# Editing a nanobody against an ArnR1-like winged helix-turn-helix protein

Target, an ArnR1-like winged helix-turn-helix domain-containing protein from the TACK group: MRRKYRSHVGILLDILRAIDSEGRATISRIILIANIPYERLKPYLEKLLREGYIREVFESEKKLYEVTEKGYKLMHELQMIKRVFDRLGFPL

Starting nanobody, numbered sequentially along the chain: QVQLVESGGGLVQAGGSLRLSCAASGFTFSITRMAWYRQAPGKEREWVAAIQPKNDYTKYADSVKGRFTISRDNAKNTVYLQMNSLKPEDTAVYYCYVNSQDIYWGQGTQVTVSA

Predicted structure:
């Protein structure tokens, strides 16, 4: 069940899953897939970059994002939490 | 319903080769990025390789670059992992993976590399 507001855990998972599903994702693709406007996305991306969960890559003059090996571990930890919440009927 | 069924695992001597297959169903395979993970005894599951829907874009974990090759056959809805120059460190259960509507894992196939 989709809520108007998501937890930080839910948003982080949606961003990481969006990038993972693309392999390398533009900001526009992350906004679309994770359903999050740029102004809300920006601080999450900055934290994920700073902590090494994602990295910037440049391909044909485009800035893209990709999940790092550290980021894959975080994403799957958050996914485990989401599955527990879904089982309980509490959306993140 | 998404199903991922791995096959091709087995016992092989160091320096040898194996080819894993993953038969996929329940989603539009031809437009979906696919990946392999592995989990060695006592360790966390780790990403190994990924392939975009078109066969011309692949990525590998540093530990397997140059030895493993991921490929796909969209007509057969199958992803492959060719593993060459195998080392005992490659011993693990290998899992097919997709991130689509949700994250799905196969049941895994055991690869054992003896010295």

All structures and binding effects here are computed predictions, and none has been tested experimentally.

Round 1. Under R33N+Q52Y, predicted affinity moves sharply upward. In CDR1, R33 forms a salt bridge with target D20, whereas the shorter N33 hydrogen-bonds to its side chain and keeps the bond to its backbone. In CDR2, Y52 trades glutamine's bond to the target E22 backbone for bonds to target D20 and Y72, and lies against target G23. Glycine leaves backbone exposed, which may suit a flat ring. Binder K59 also gains contact with target Y72. The edits share the credit, and both enter the working design.

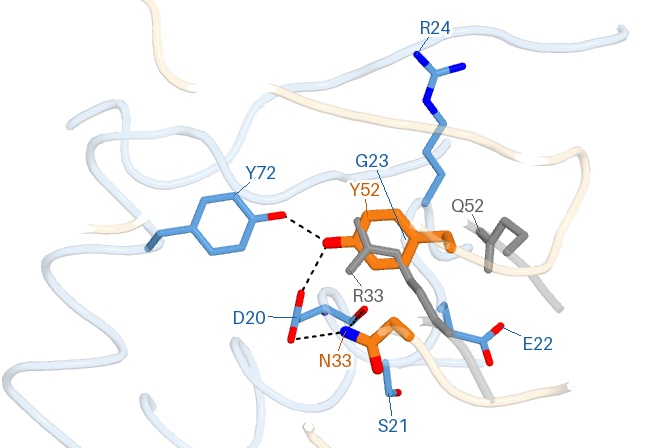
R33N+Q52Y near target D20, G23 and Y72, with old side chains in gray, new ones in orange and target residues in blue. Here and below, any dashes link polar atoms that lie close in one sampled model; the discussion ignores those that don't recur across predictions.

Round 2. If N33H+N99K is applied, binding is expected to go down steeply. H33 still bonds to target D20 but loses its backbone. In CDR3, N99 hydrogen-bonds to target R17 and D20; lysine gives up those bonds and brings a positive charge close to the arginine. Repulsion is a plausible contributor.

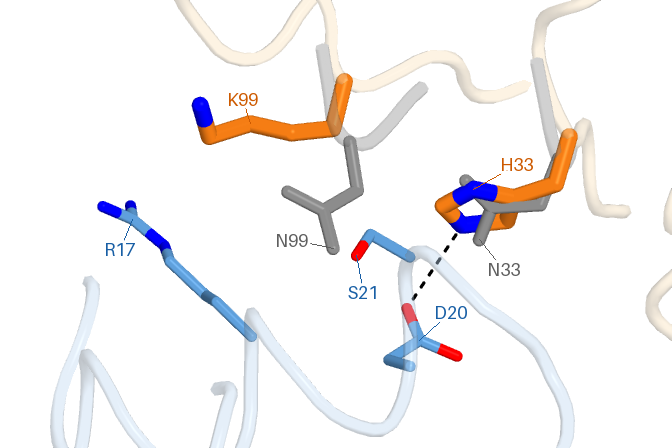
N33H+N99K near target R17, D20 and S21.

Round 3. Re: Y52H+N99L, the modeled binder holds the target far more loosely. H52 reaches the backbone of target D20 but drops the bond to target Y72. L99 rests against target R17, M75 and Q79, yet its hydrocarbon side chain cannot replace asparagine's hydrogen bonds. Either edit could be costly.

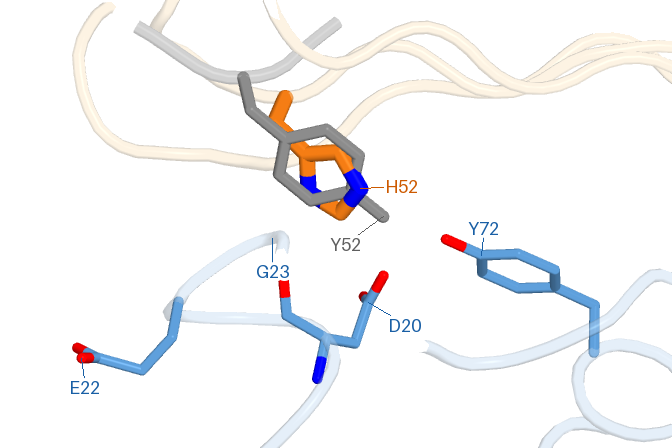
Y52H beside target D20, E22, G23 and Y72.

Round 4. Under N33P+Y57H+S100T+D102N, computed affinity moves far downward. P33 touches target S21 and forfeits both bonds to target D20. In CDR2, H57 keeps target R24 but loses target E66, which also loses its salt bridge with binder K59. In CDR3, T100 lacks serine's backbone bond to target R17, while position 102 stays marginal. The lost bonds to the two target acids probably matter.

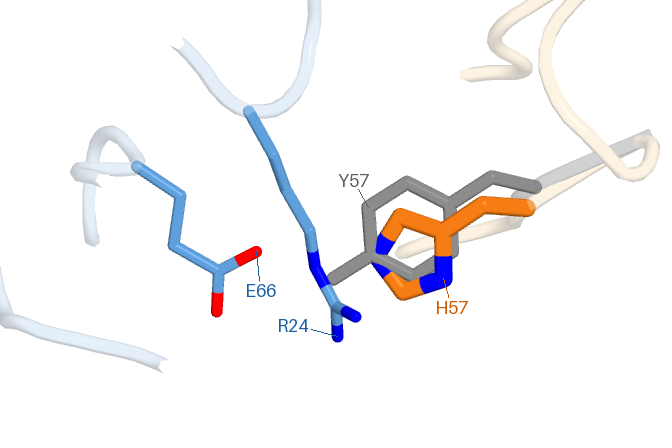
Y57H beside target R24 and E66.

Round 5. If N33L+S100W is applied, predicted binding goes down heavily. The variant has no reliable placement on the target, so its contacts cannot explain the result. Leucine cannot make N33's side-chain hydrogen bonds, and tryptophan adds bulk near target R17, but both explanations are conjecture.

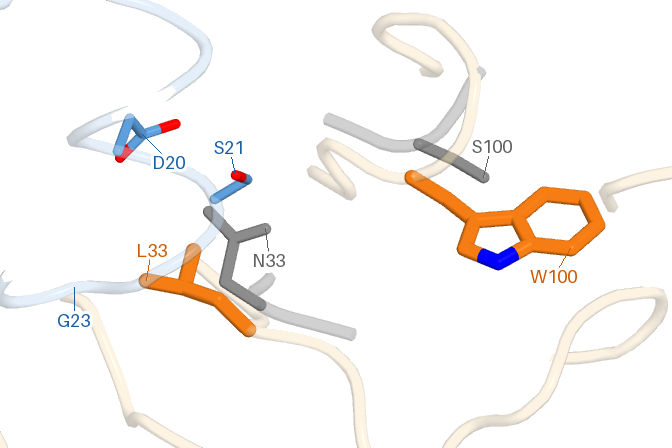
N33L+S100W with target D20, S21 and G23.

Round 6. Re: N99V+S100R+Q101E+D102W, this CDR3 variant is predicted to bind much more loosely. V99 only grazes target R17, giving up the bonds to it and to target D20. Positions 100 and 101 keep their backbone bonds to target R17, and W102 leans on target R83. That added packing apparently cannot offset the lost polar contacts.

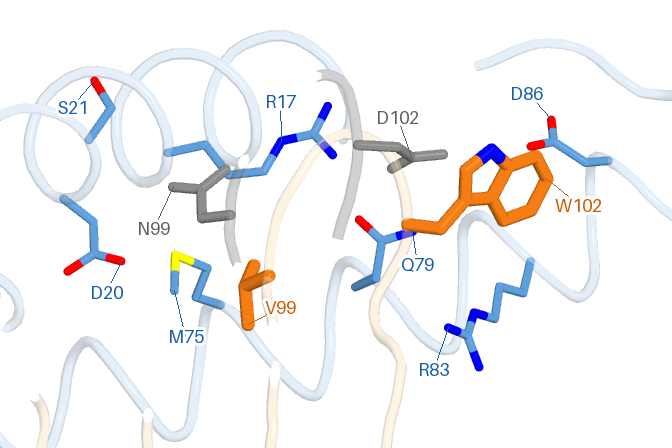
N99V+D102W near target R17, D20, Q79 and R83.

Round 7. Under N33M+K59Y+Y97T+S100W, modeled affinity falls a long way. The complex is too uncertain to assign new contacts. The edits replace N33 and CDR3's Y97, both bonded to target D20, along with CDR2's K59, which pairs with target E66 and bonds to target V67 and Y72. Disturbing so many polar partners may unseat the binder.

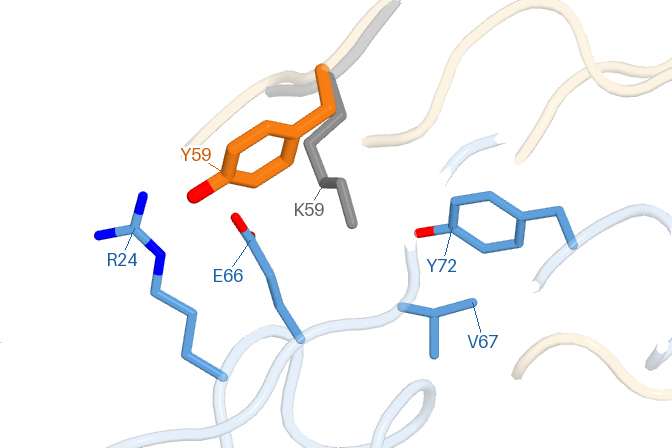
K59Y, with the variant laid onto the earlier design's pose, near target E66, V67 and Y72.

Round 8. If Y52F is applied, binding is expected to stay roughly flat. Phenylalanine lacks the hydroxyl and loses the bonds to target D20 and Y72, but its ring lies against target D20 and G23. This suggests that the ring supplies most of tyrosine's value. The working design keeps Y52.

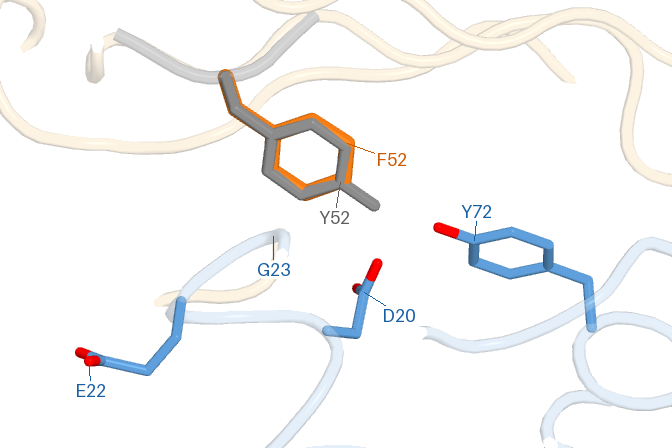
Y52F beside target D20, E22, G23 and Y72.

Round 9. Re: N99W+I103D, the prediction is looser binding. Bulky W99 makes only glancing contact where asparagine hydrogen-bonds. In CDR3, D103 gains a salt bridge with target R83 but surrenders isoleucine's packing against target R17 and Q79. Binder N33 also loses a bond to target D20. The new charge pair seems insufficient compensation.

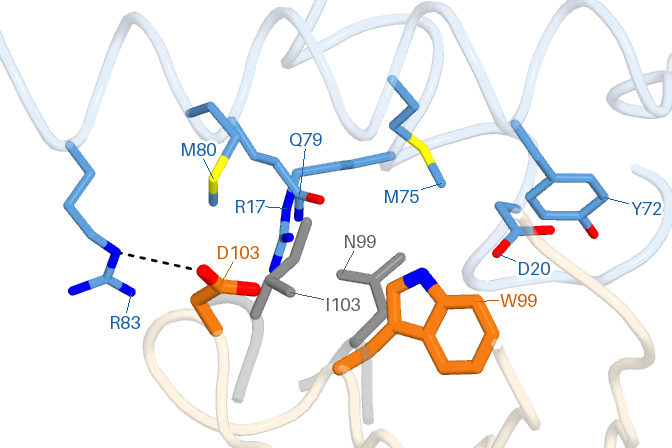
N99W+I103D near target R17, D20, Q79 and R83.

Round 10. Under Y52H alone, predicted affinity moves sharply downward. Histidine stays against target G23 but leaves target D20 and Y72 for E22, and binder K59 loses its salt bridge with target E66. Since phenylalanine is tolerated, histidine's smaller, more polar ring is a likelier cause than the missing hydroxyl.

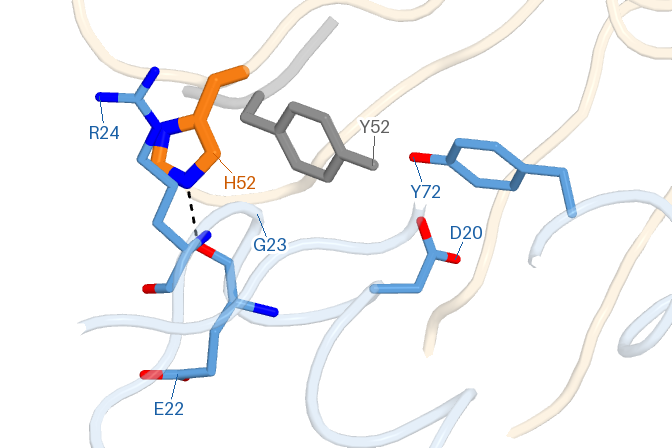
Y52H beside target D20, E22, G23 and Y72.

Round 11. If I103M is applied, computed binding goes up. Methionine retains isoleucine's packing against target R17 and Q79 and also reaches target L13. Its longer, flexible chain probably fits better between these helical residues. Binder Y97 loses its bond to target D20, which appears dispensable. M103 joins the working design.

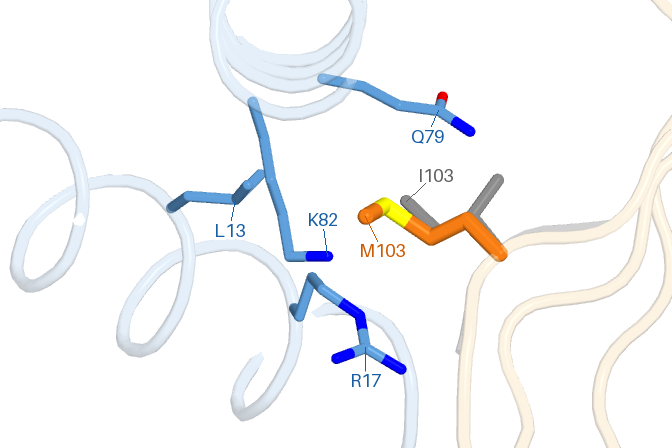
I103M among target L13, R17, Q79 and K82.

Round 12. Re: Y52L+Y57L+N99D+M103F, the binder is expected to hold the target far more loosely. L52 retains only target G23, and L57 lets go of target R24 and E66. F103 shifts from target L13 and R17 toward M80 and R83. D99 exchanges asparagine's hydrogen bonds for a salt bridge with target R17. The drop cannot be assigned to any one edit.

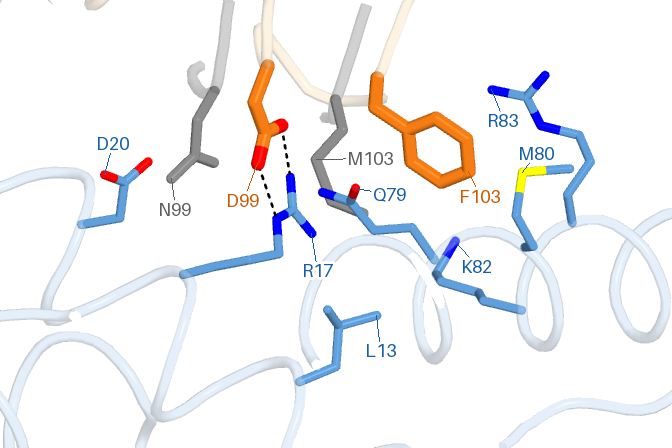
N99D+M103F near target L13, R17, Q79, M80 and R83.

Round 13. Under F29S+T32Q+D56N+N99D, modeled affinity moves upward. D99 again replaces asparagine's bonds with a salt bridge to target R17, this time with both CDR2 tyrosines and M103 intact. In CDR1, Q32 reaches target S21, where threonine has no lasting contact. Positions 29 and 56 make no stable contact before or after, and binder K54 gains a salt bridge with target E22. Better charge pairing may explain the gain, though no edit is isolated. All four enter the working design.

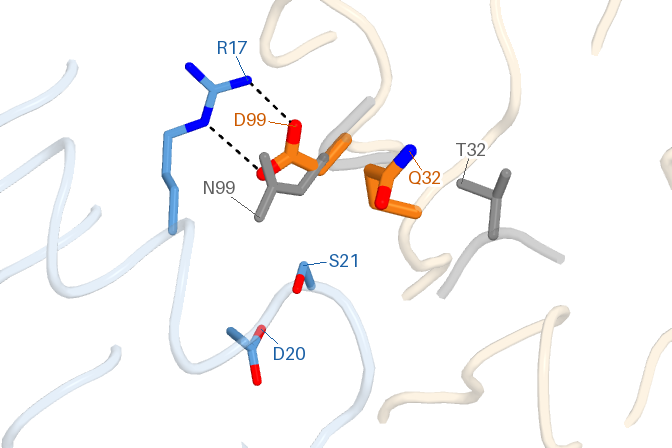
T32Q+N99D near target R17, D20 and S21.

Round 14. If D102G is applied, predicted binding stays about flat. Aspartate only brushes target R17 and K82, and glycine brushes just the former, so this side chain seems to contribute little. Binder Q101 and M103 lose backbone bonds, while Y57 regains a bond to target R24. The working design keeps D102.

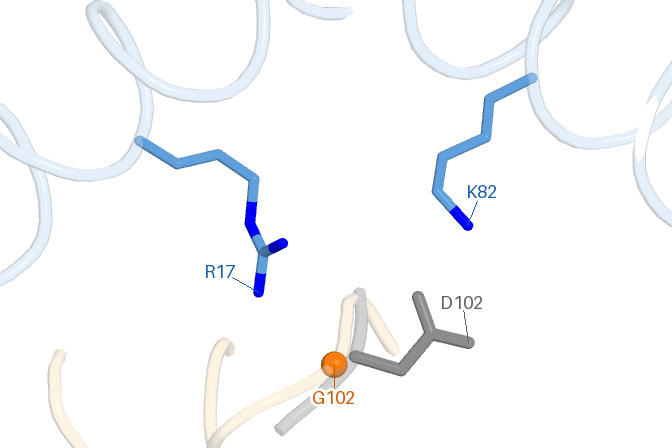
D102G beside target R17 and K82.

Round 15. Re: Y97F, the computed binding is looser. Y97 only skims target M75 and Q79, while F97 settles against target H76, so the local contacts do not explain the decline. The cost may be indirect: binder R45 loses target H76, and binder K59 leaves its salt bridge with target E66 for one with D20.

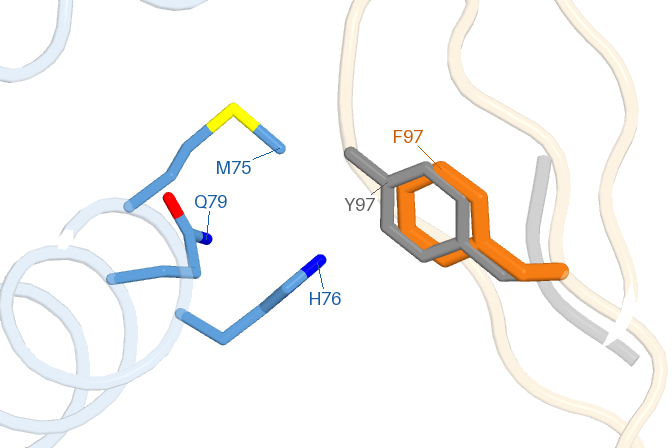
Y97F beside target M75, H76 and Q79.

Round 16. Under Y52R+K54T, predicted affinity moves steeply downward. R52 pairs with target E22 and bonds to the target S21 backbone, abandoning tyrosine's contacts with target D20, G23 and Y72. In CDR2, T54 loses lysine's salt bridge with target E22. One charge pair thus replaces another, probably leaving the loss of the ring uncompensated.

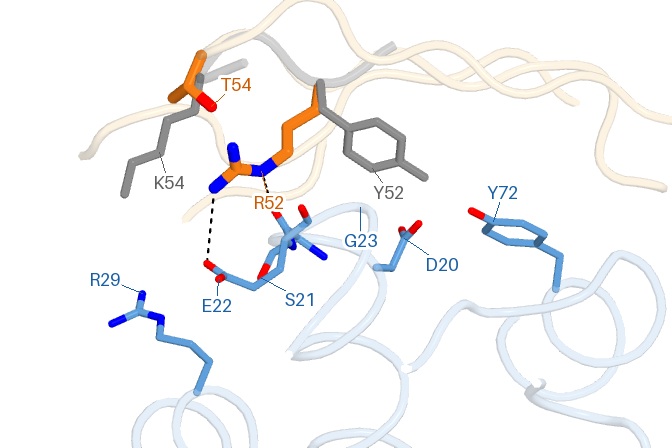
Y52R+K54T near target D20, S21, E22, G23 and Y72.

The best design carries F29S+T32Q+R33N+Q52Y+D56N+N99D+I103M and is predicted to bind far more tightly than the start.

Final sequence: QVQLVESGGGLVQAGGSLRLSCAASGFTSSIQNMAWYRQAPGKEREWVAAIYPKNNYTKYADSVKGRFTISRDNAKNTVYLQMNSLKPEDTAVYYCYVDSQDMYWGQGTQVTVSA

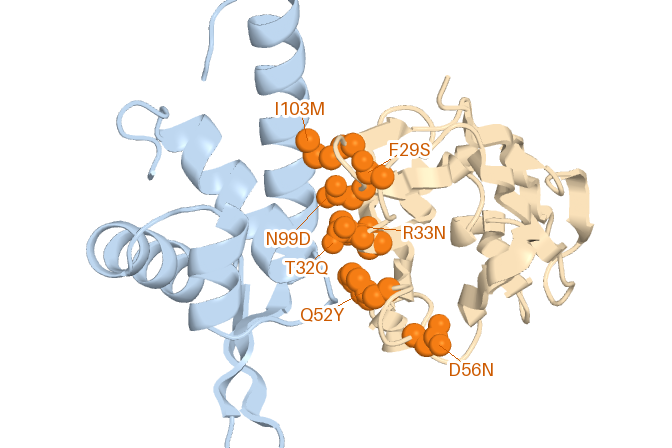
The final complex, with the target in pale blue, the binder in pale orange and side chains that differ from the start as orange spheres.

The predictions favor a binder that covers the target's D20 to R24 segment and the adjoining helices. They prefer asparagine at binder position 33, bonding to target D20, although it is only ever varied alongside other edits. Single edits give firmer support to tyrosine or phenylalanine at 52 over target G23, methionine at 103 reaching target L13, and tyrosine over phenylalanine at 97. Position 99 appears to suit aspartate or asparagine facing target R17, while K54, Y57 and K59 supply partners for target E22, R24 and E66. Position 102 tolerates glycine.

The predictions disfavor histidine at 52. They also disfavor combinations that put leucine or arginine there, replace N33, or place a hydrophobic or positive side chain at 99.